User: A glutamate on the target lies right beside a hydrophobic patch, offering a binder both charge and nonpolar surface in one spot. The target is a MazG nucleotide pyrophosphohydrolase domain protein from Leptospira weilii.

Target sequence: MIPNEVFEKIILERIRQESLREEGKFKYTAATPCLREELKLSILVEEVGEVAKCLNESQHGTHALEKELIQIMAVCLAWLESDSFR

Starting minibinder, 93 residues: MKEELEKLLKLVEEAEKDDEMKRETYKEIRKLVIKIAKKASDKDMVMAVYYLFKAVRYYFDDDGDKELAKSDLKKGKVYVKKALKKIEEEEAQ

Modelled complex:
């Protein structure tokens, strides 16, 4: 069972990431129309790499790890919202 | 936060009444959704901004689905009203 606060954080991060794409900071998100599935996977794998970097740099604070995991979940949410599942 | 939610509700109601679905109204909704999302700490606020965020995206996407935009607009409105009602109840205590 996911705590309500965690679910809310995932939704807010999803919105934040899309806002960055709209500002031009990213070319696309996993929700971008007509994006190849392999590119969506690449976006996800990049976020997993950030988790590994966090752990390797001894970032043991729960907030830092939580933040990276929320970003992974937001990418997954974007992918589930995409035209892959319409 | 109350003022921002009231403004958002008015914009959503304008968007629902406008059969032409004006771009300017949806642009204003988008700006306000992002602003509220940065401060949202309540489940109803989060769901409101999420549905309205999706409605705006469906409206502006190149392969956009205006029926999905209308559907999510209605869902977002429900949560905006719930968030406002909760704030009013807290003020009455």
């Amino acid at each position: 069972m996911i705590p309500n606060e965690v679910f809310e954080k995932i939704i807010l991060e999803r919105i934040r990431q899309e806002s960055l794409r709209e500002e031009g900071k990213f070319k696309y998100t996993a929700a971008t129309p007509c994006l190849r599935e392999e590119l969506k996977l690449s976006i996800l794998v990049e976020e997993v790499g950030e988790v590994a970097k966090c752990l390797n740099e001894s970032q043991h604070g729960t907030h830092a790890l939580e933040k990276e995991l929320i970003q992974i979940m937001a990418v997954c949410l974007a992918w589930l919202e995409s035209d892959s599942f319409r | 936060m109350k003022e921002e939610l009231e403004k958002l509700l008015k914009l959503v109601e304008e968007a629902e009444k406008d059969d032409e679905m004006k771009r300017e109204t949806y642009k204003e909704i988008r700006k306000l959704v992002i602003k509220i999302a940065k401060k949202a700490s309540d489940k109803d606020m989060v769901m409101a901004v999420y549905y309205l965020f999706k409605a705006v995206r469906y409206y502006f996407d190149d392969d956009g689905d205006k029926e999905l935009a209308k559907s999510d607009l209605k869902k977002g409105k429900v949560y905006v009203k719930k968030a406002l009602k909760k704030i009013e109840e807290e003020e009455a205590q």

Reply: That glutamate is the target's E81, near I11 and L77. Every structure and binding effect discussed here is computed, not measured.

User: The first variant puts R30→F and K35→A in the binder's second helix and K43→R in its third. R30 grazes the target's E22, K35 has no steady partner, and K43 makes a backbone hydrogen bond with the target's E8. What happens to engagement?

Reply: It is probably stronger, and all three substitutions are kept. F30 packs against E22, R43 packs and forms a salt bridge with E8, and binder I34 now meets the target's S19. Added packing and charge pairing may both contribute.

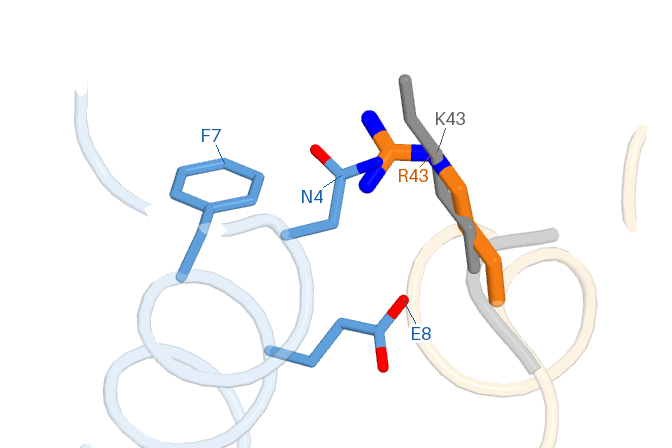
K43→R near target N4, F7 and E8, with the old side chain gray, the new one orange and target residues blue. Dashes in these pictures mark polar contacts in a single prediction; some don't hold up in repeat predictions, and the text doesn't count them.

User: Next come F30→L, I34→H and Y50→F. F30 and I34 rest on the target's E22 and S19. Y50, in the third helix, packs on its I11, L77 and E81 and hydrogen bonds to E81. How is binding strength affected?

Reply: Predicted strength decreases. H34 adds a hydrogen bond to E22, but L30 only brushes that residue and F50 retains just I11. Losing the tyrosine hydroxyl plausibly loosens the hold on E81.

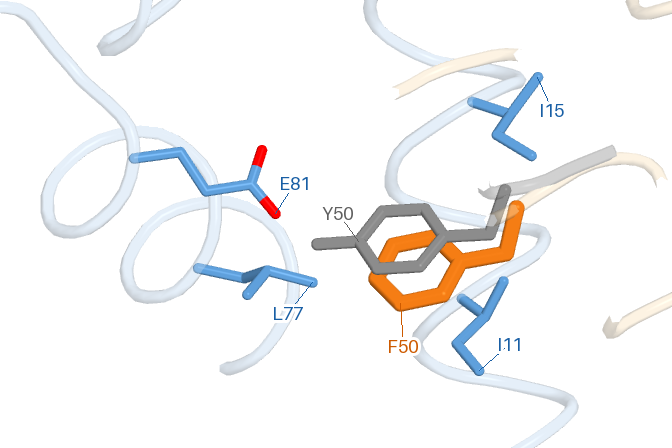
Y50→F with target I11, I15, L77 and E81.

User: Do A48→G, F53→Q and F60→K, all in the third helix, raise, lower or preserve binding? Only F53 has steady contacts, with the target's R14, I15 and E18.

Reply: They are predicted to raise it, giving a new best design so far. G48 has no partner and Q53 hardly reaches E18, but K60 forms a salt bridge with the target's E22. That pairing may outweigh the lost aromatic packing, though no substitution is tested alone.

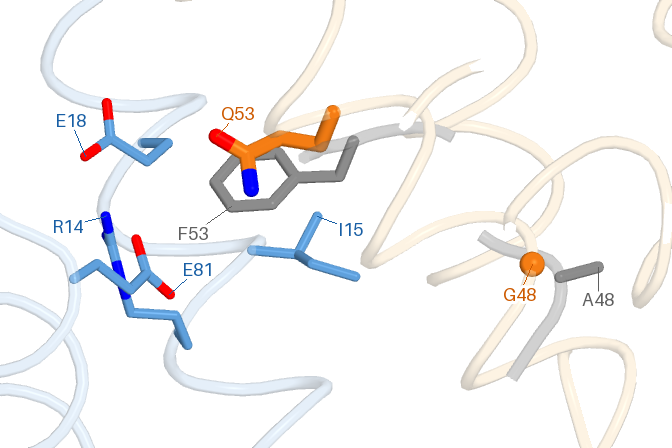
F53→Q and A48→G with target R14, I15, E18 and E81.

User: Is binding gained or reduced with Y50→L, K54→N and D63→N? Y50 and K54 both contact the target's E81, and D63, in a loop, lies against its P33.

Reply: Greatly reduced, the prediction says, with no reliable bound arrangement to inspect. Leucine is shorter than tyrosine and cannot hydrogen bond to E81, while asparagine removes a positive charge beside it. Either could matter.

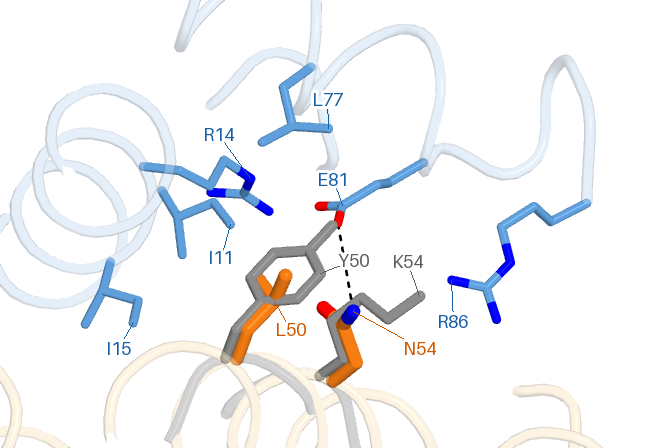
Y50→L and K54→N with target I11, L77, E81 and their neighbors.

User: Is the variant with D42→Q, M47→I and Y50→S predicted to be the better binder? Loop residue D42 skims the target's E8, M47 packs on its F7, and Y50 spans its I11, L77 and E81.

Reply: No, it is predicted to be much worse. Q42 and I47 have no steady contacts, and S50 only grazes the target's I11 and I15. A hydroxyl seems of little use without the ring that carries it out to E81.

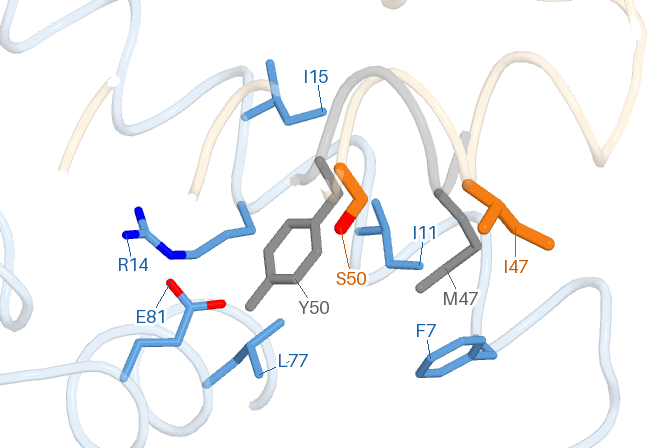
Y50→S and M47→I with target F7, I11, I15 and E81.

User: Predict the consequence of A40→V, R43→S and M47→I. A40, in a loop, is just within reach of the target's L12. R43 now engages its N4, F7 and E8, and M47 lies on F7.

Reply: Probably weaker engagement. V40 packs on L12, but S43 keeps only a hydrogen bond to E8, and I47 again misses F7. The shorter side chains likely leave this end of the site poorly covered.

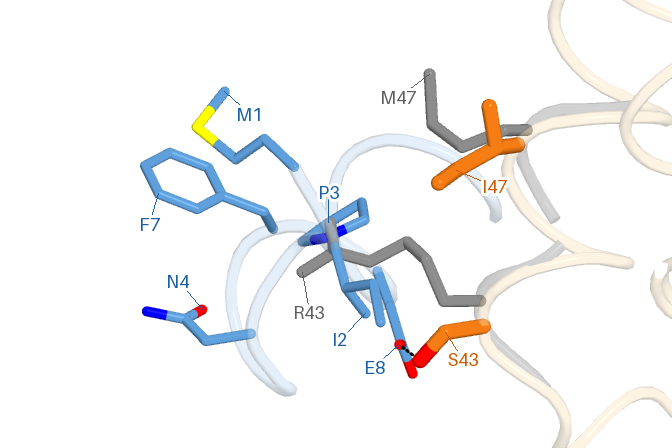
R43→S and M47→I with target N4, F7 and E8.

User: What is the impact of V33→Q, A40→V and Y50→P? V33, in the second helix, and A40 lightly touch the target's I15 and L12, while Y50 bonds to its E81.

Reply: Computed binding strength falls sharply, and the binder finds no dependable placement. Proline removes the aromatic ring and a backbone hydrogen bond donor, so it probably disturbs both the contact and the helix beneath it.

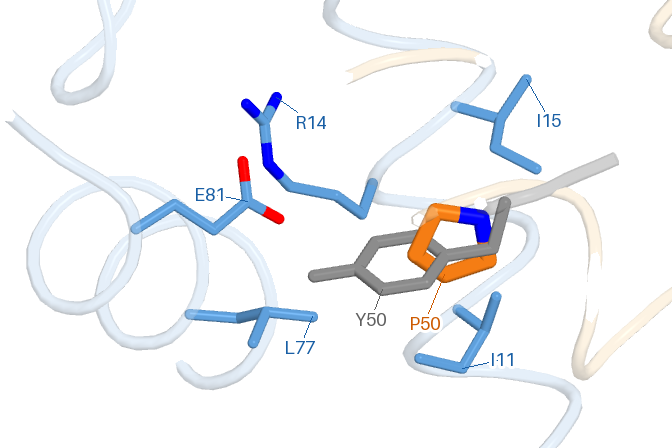
Y50→P laid onto the earlier design's pose, with target I11, L77 and E81.

User: Which way do I34→V, R43→V and R57→E move binding? I34 meets the target's S19, and R43 its N4, F7 and E8. R57, in the third helix, forms salt bridges with the target's E18 and E81 despite being near its R14.

Reply: They lower it substantially in the prediction. V34 keeps S19, but V43 scarcely reaches E8. E57 pairs with the target's R21 yet sits near the like charge of E18, and binder D61 loses its own bridge to R21. Reversing the charge between two glutamates is a likely cost.

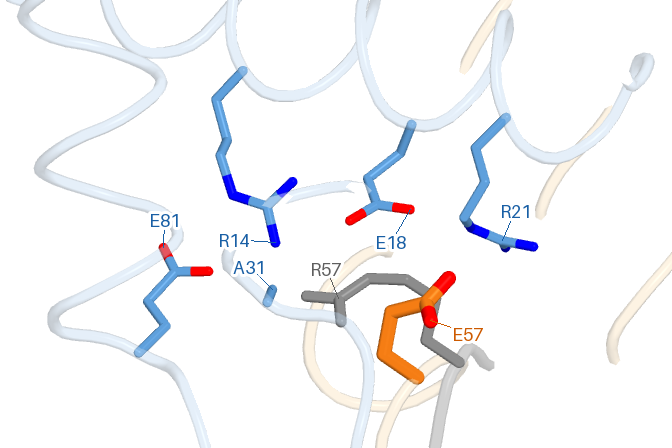
R57→E with target R14, E18, R21 and E81.

User: R43→G and R57→Y replace the same two arginines, which pair with the target's E8, E18 and E81. Is binding gained or reduced?

Reply: Predicted binding is heavily reduced. G43 makes only a glancing contact with E8, and Y57 has no steady partner. Binder K60 and D61 also lose their bridges to the target's E22 and R21, suggesting that the surrounding charge network depends on one or both arginines.

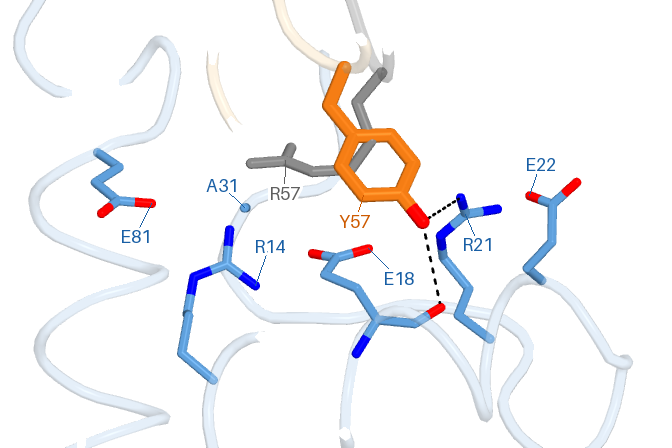
R57→Y with target R14, E18, R21, E22 and E81.

User: Do V33→K and A37→R make a better binder? In the second helix, V33 brushes the target's I15 and A37 packs against it.

Reply: No, a far worse one is predicted. Both new residues pack on I15. K33 also bonds to the target's S19 and E22, and R37 lies against its R16. Meanwhile binder I34 loses S19, and R43 and V46 lose interactions with E8. The extra bulk may shift the binder, so new contacts come at the expense of established ones.

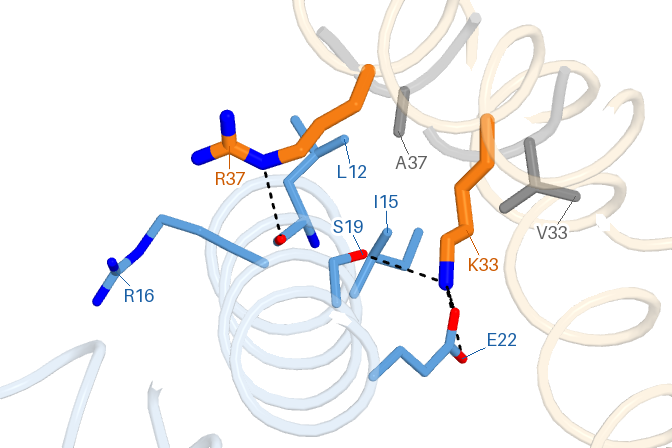
A37→R and V33→K with target I15, R16, S19 and E22.

User: What follows from A37→V, R43→Q and R57→P? A37 sits on the target's I15, R43 reaches its N4, F7 and E8, and R57 bridges its E18 and E81.

Reply: Probably much weaker engagement, with no trustworthy model of the complex. Both arginine charges disappear and a proline enters the main binding helix, so several causes are plausible.

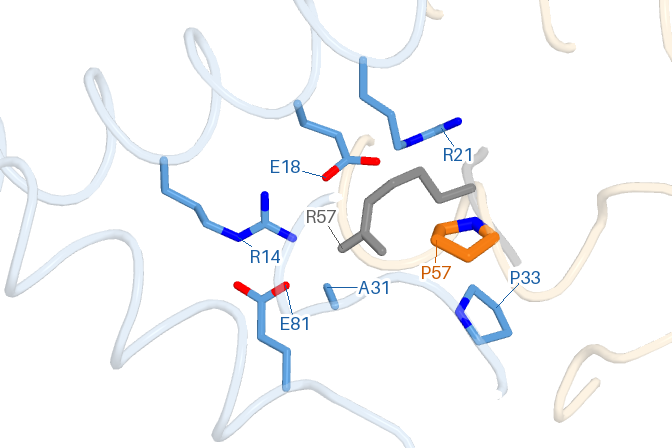
R57→P with target R14, E18, R21 and E81.

User: How do I34→K and L68→M affect binding strength? I34 rests on the target's S19, and L68, in the fourth helix, on its R86.

Reply: Predicted strength increases, and this becomes the best design so far. K34 packs and forms a salt bridge with the target's E23, while M68 stays on R86. Binder Q53 gains hydrogen bonds to S19 and the I15 backbone, and Y50 picks up I15, although a few packing contacts go elsewhere. The new charge pair and the resettled third helix may both help.

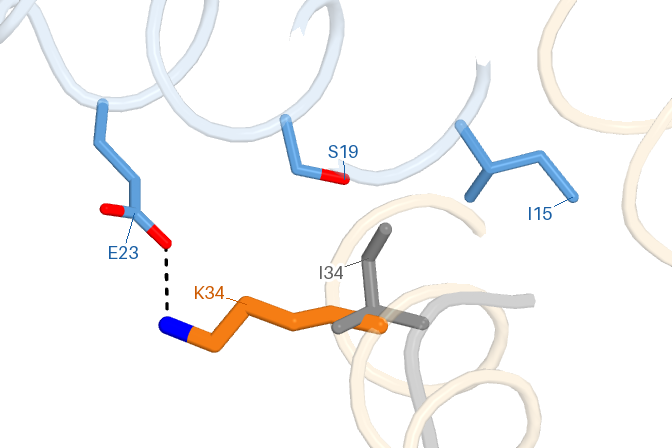
I34→K with target I15, S19 and E23.

User: Do K34→R and Y50→L raise, lower or preserve binding? K34 pairs with the target's E23, and Y50 now covers its I11, I15 and E81.

Reply: They are expected to lower it severely, and no convincing complex emerges. Arginine keeps the charge at position 34, so suspicion falls mainly on leucine, which again takes away the ring and hydroxyl.

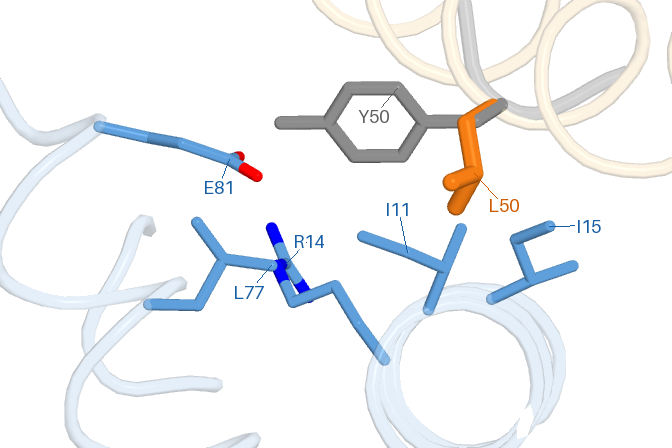
Y50→L laid onto the earlier design's pose, with target I11, I15 and E81.

User: Is anything gained or lost with F30→Y, Y50→R and D62→Y? F30 lies on the target's E22, Y50 on its I11, I15 and E81, and loop residue D62 grazes its P33.

Reply: A great deal of predicted binding is lost. Y30 keeps E22, and Y62 packs on P33 and bonds to the target's A31 backbone, but binder D63 loses a bridge to R86. R50 keeps I11 and pairs with E81, yet gives up I15 and approaches the positive R14. Charge appears to be a poor replacement for the ring.

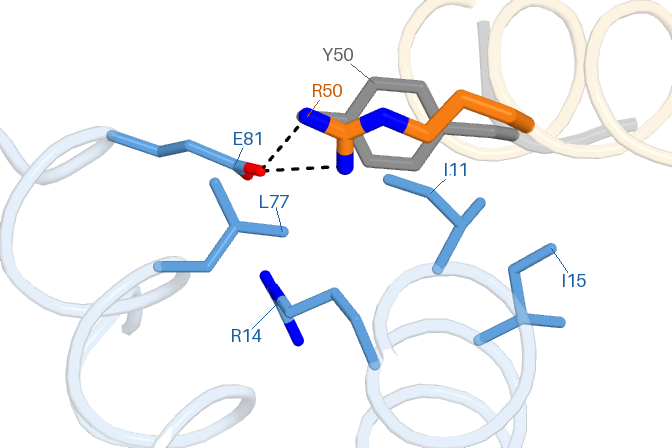
Y50→R with target I11, R14, I15 and E81.

User: Is the K27→S, K34→R and D61→E variant predicted to bind better? K27, in the second helix, has no steady partner. K34 and D61 pair with the target's E23 and R21.

Reply: No, it is predicted worse. Both salt bridges survive, with R34 adding the target's S19 and E61 its P33, but binder D63 loses P33 and R86. The longer E61 may displace it. This milder decline also points to Y50→L as the main trouble in the other K34→R variant.

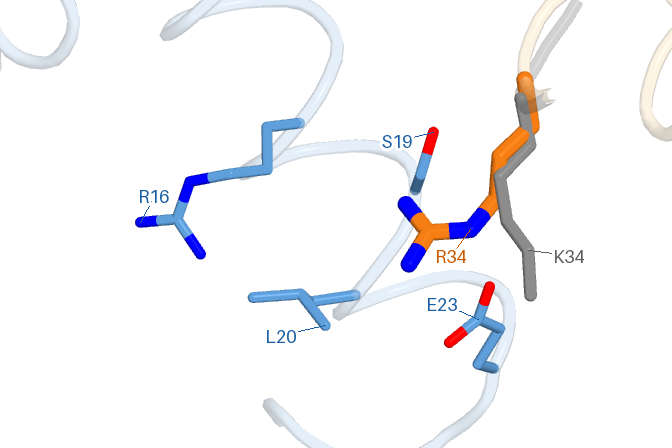
K34→R with target R16, S19, L20 and E23.

User: Predict the effect of A40→F, D42→Y and K60→H. A40 and D42 skim the target's L12 and E8. K60 holds its E22 through packing, a salt bridge and a hydrogen bond to the backbone.

Reply: Probably far weaker engagement, and the binder's position becomes uncertain. Histidine is shorter than lysine and mostly neutral, and two aromatic rings may crowd the loop, but there are no reliable contacts to settle the cause.

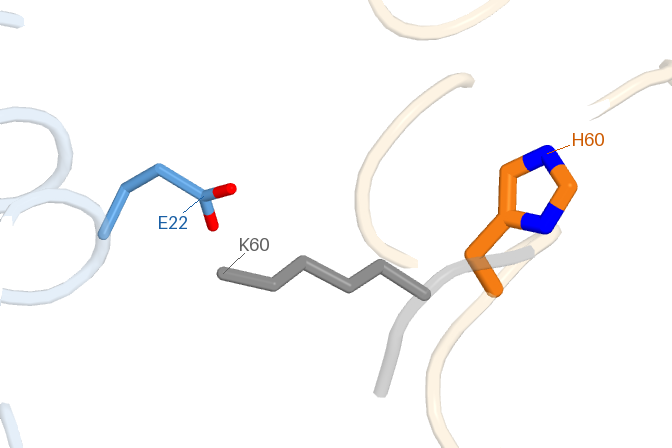
K60→H with target E22.

User: What impact do D42→N, K86→E and E88→I have? D42 grazes the target's E8, while K86 and E88, in the binder's fourth helix, have no steady contacts.

Reply: Predicted strength is essentially unaffected, and the best design so far stands. None of the new residues holds the target, which probably explains the tolerance. Binder R43 loses its salt bridge to E8, so that bridge alone seems dispensable.

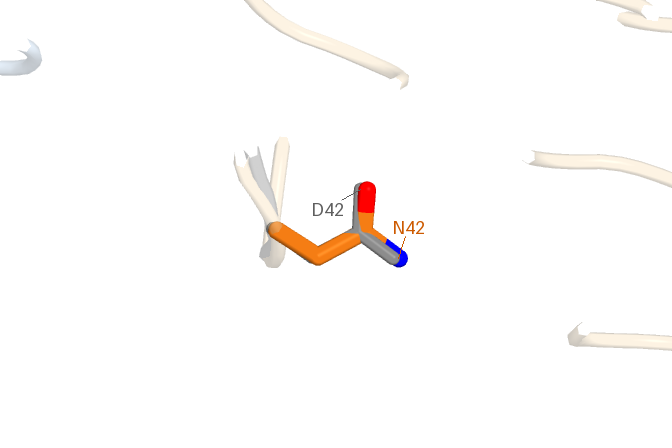
D42→N, with no target residue close enough to be drawn.

User: Which design is best overall, and what does this target want?

Reply: The best carries R30→F, I34→K, K35→A, K43→R, A48→G, F53→Q, F60→K and L68→M. It has a confidently modeled interface and is predicted to bind far better than the start.

Final sequence: MKEELEKLLKLVEEAEKDDEMKRETYKEIFKLVKAIAKKASDRDMVMGVYYLQKAVRYYKDDDGDKEMAKSDLKKGKVYVKKALKKIEEEEAQ

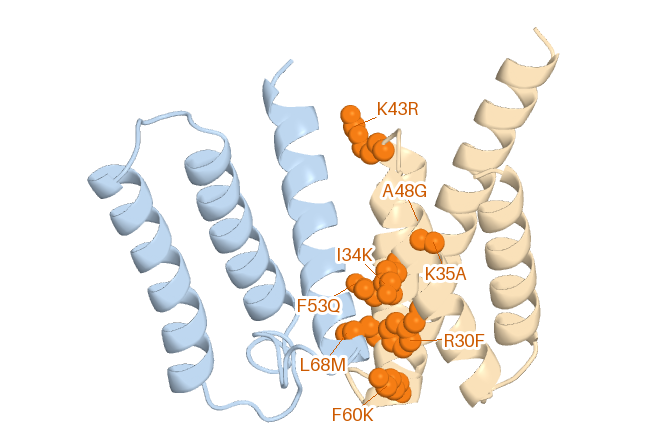
The final complex, with the target pale blue, the binder pale orange and side chains that differ from the start as orange spheres.

The predictions favor an interface carried by the binder's third helix. Y50 supplies a ring for the target's I11 and I15 and a hydroxyl for E81, and every variant replacing it fares worse. Beside it, nonpolar V46 and M47 cover the target's F7, I11 and L12, while polar Q53 bonds to S19.

Around that core, they favor long, positive side chains facing target glutamates: R43 at E8, R57 at E18 and E81, K60 at E22 and K34 at E23. Binder aspartates D61 and D63 complement the target's R21 and R86, and F30 adds packing on E22.

They disfavor shortening position 43, removing the positive charge at 57, placing proline in the third helix and putting long, positive residues at 33 and 37 together. Since substitutions always come in groups, these preferences are inferences, best supported where the pattern repeats, at binder positions 50, 43 and 57.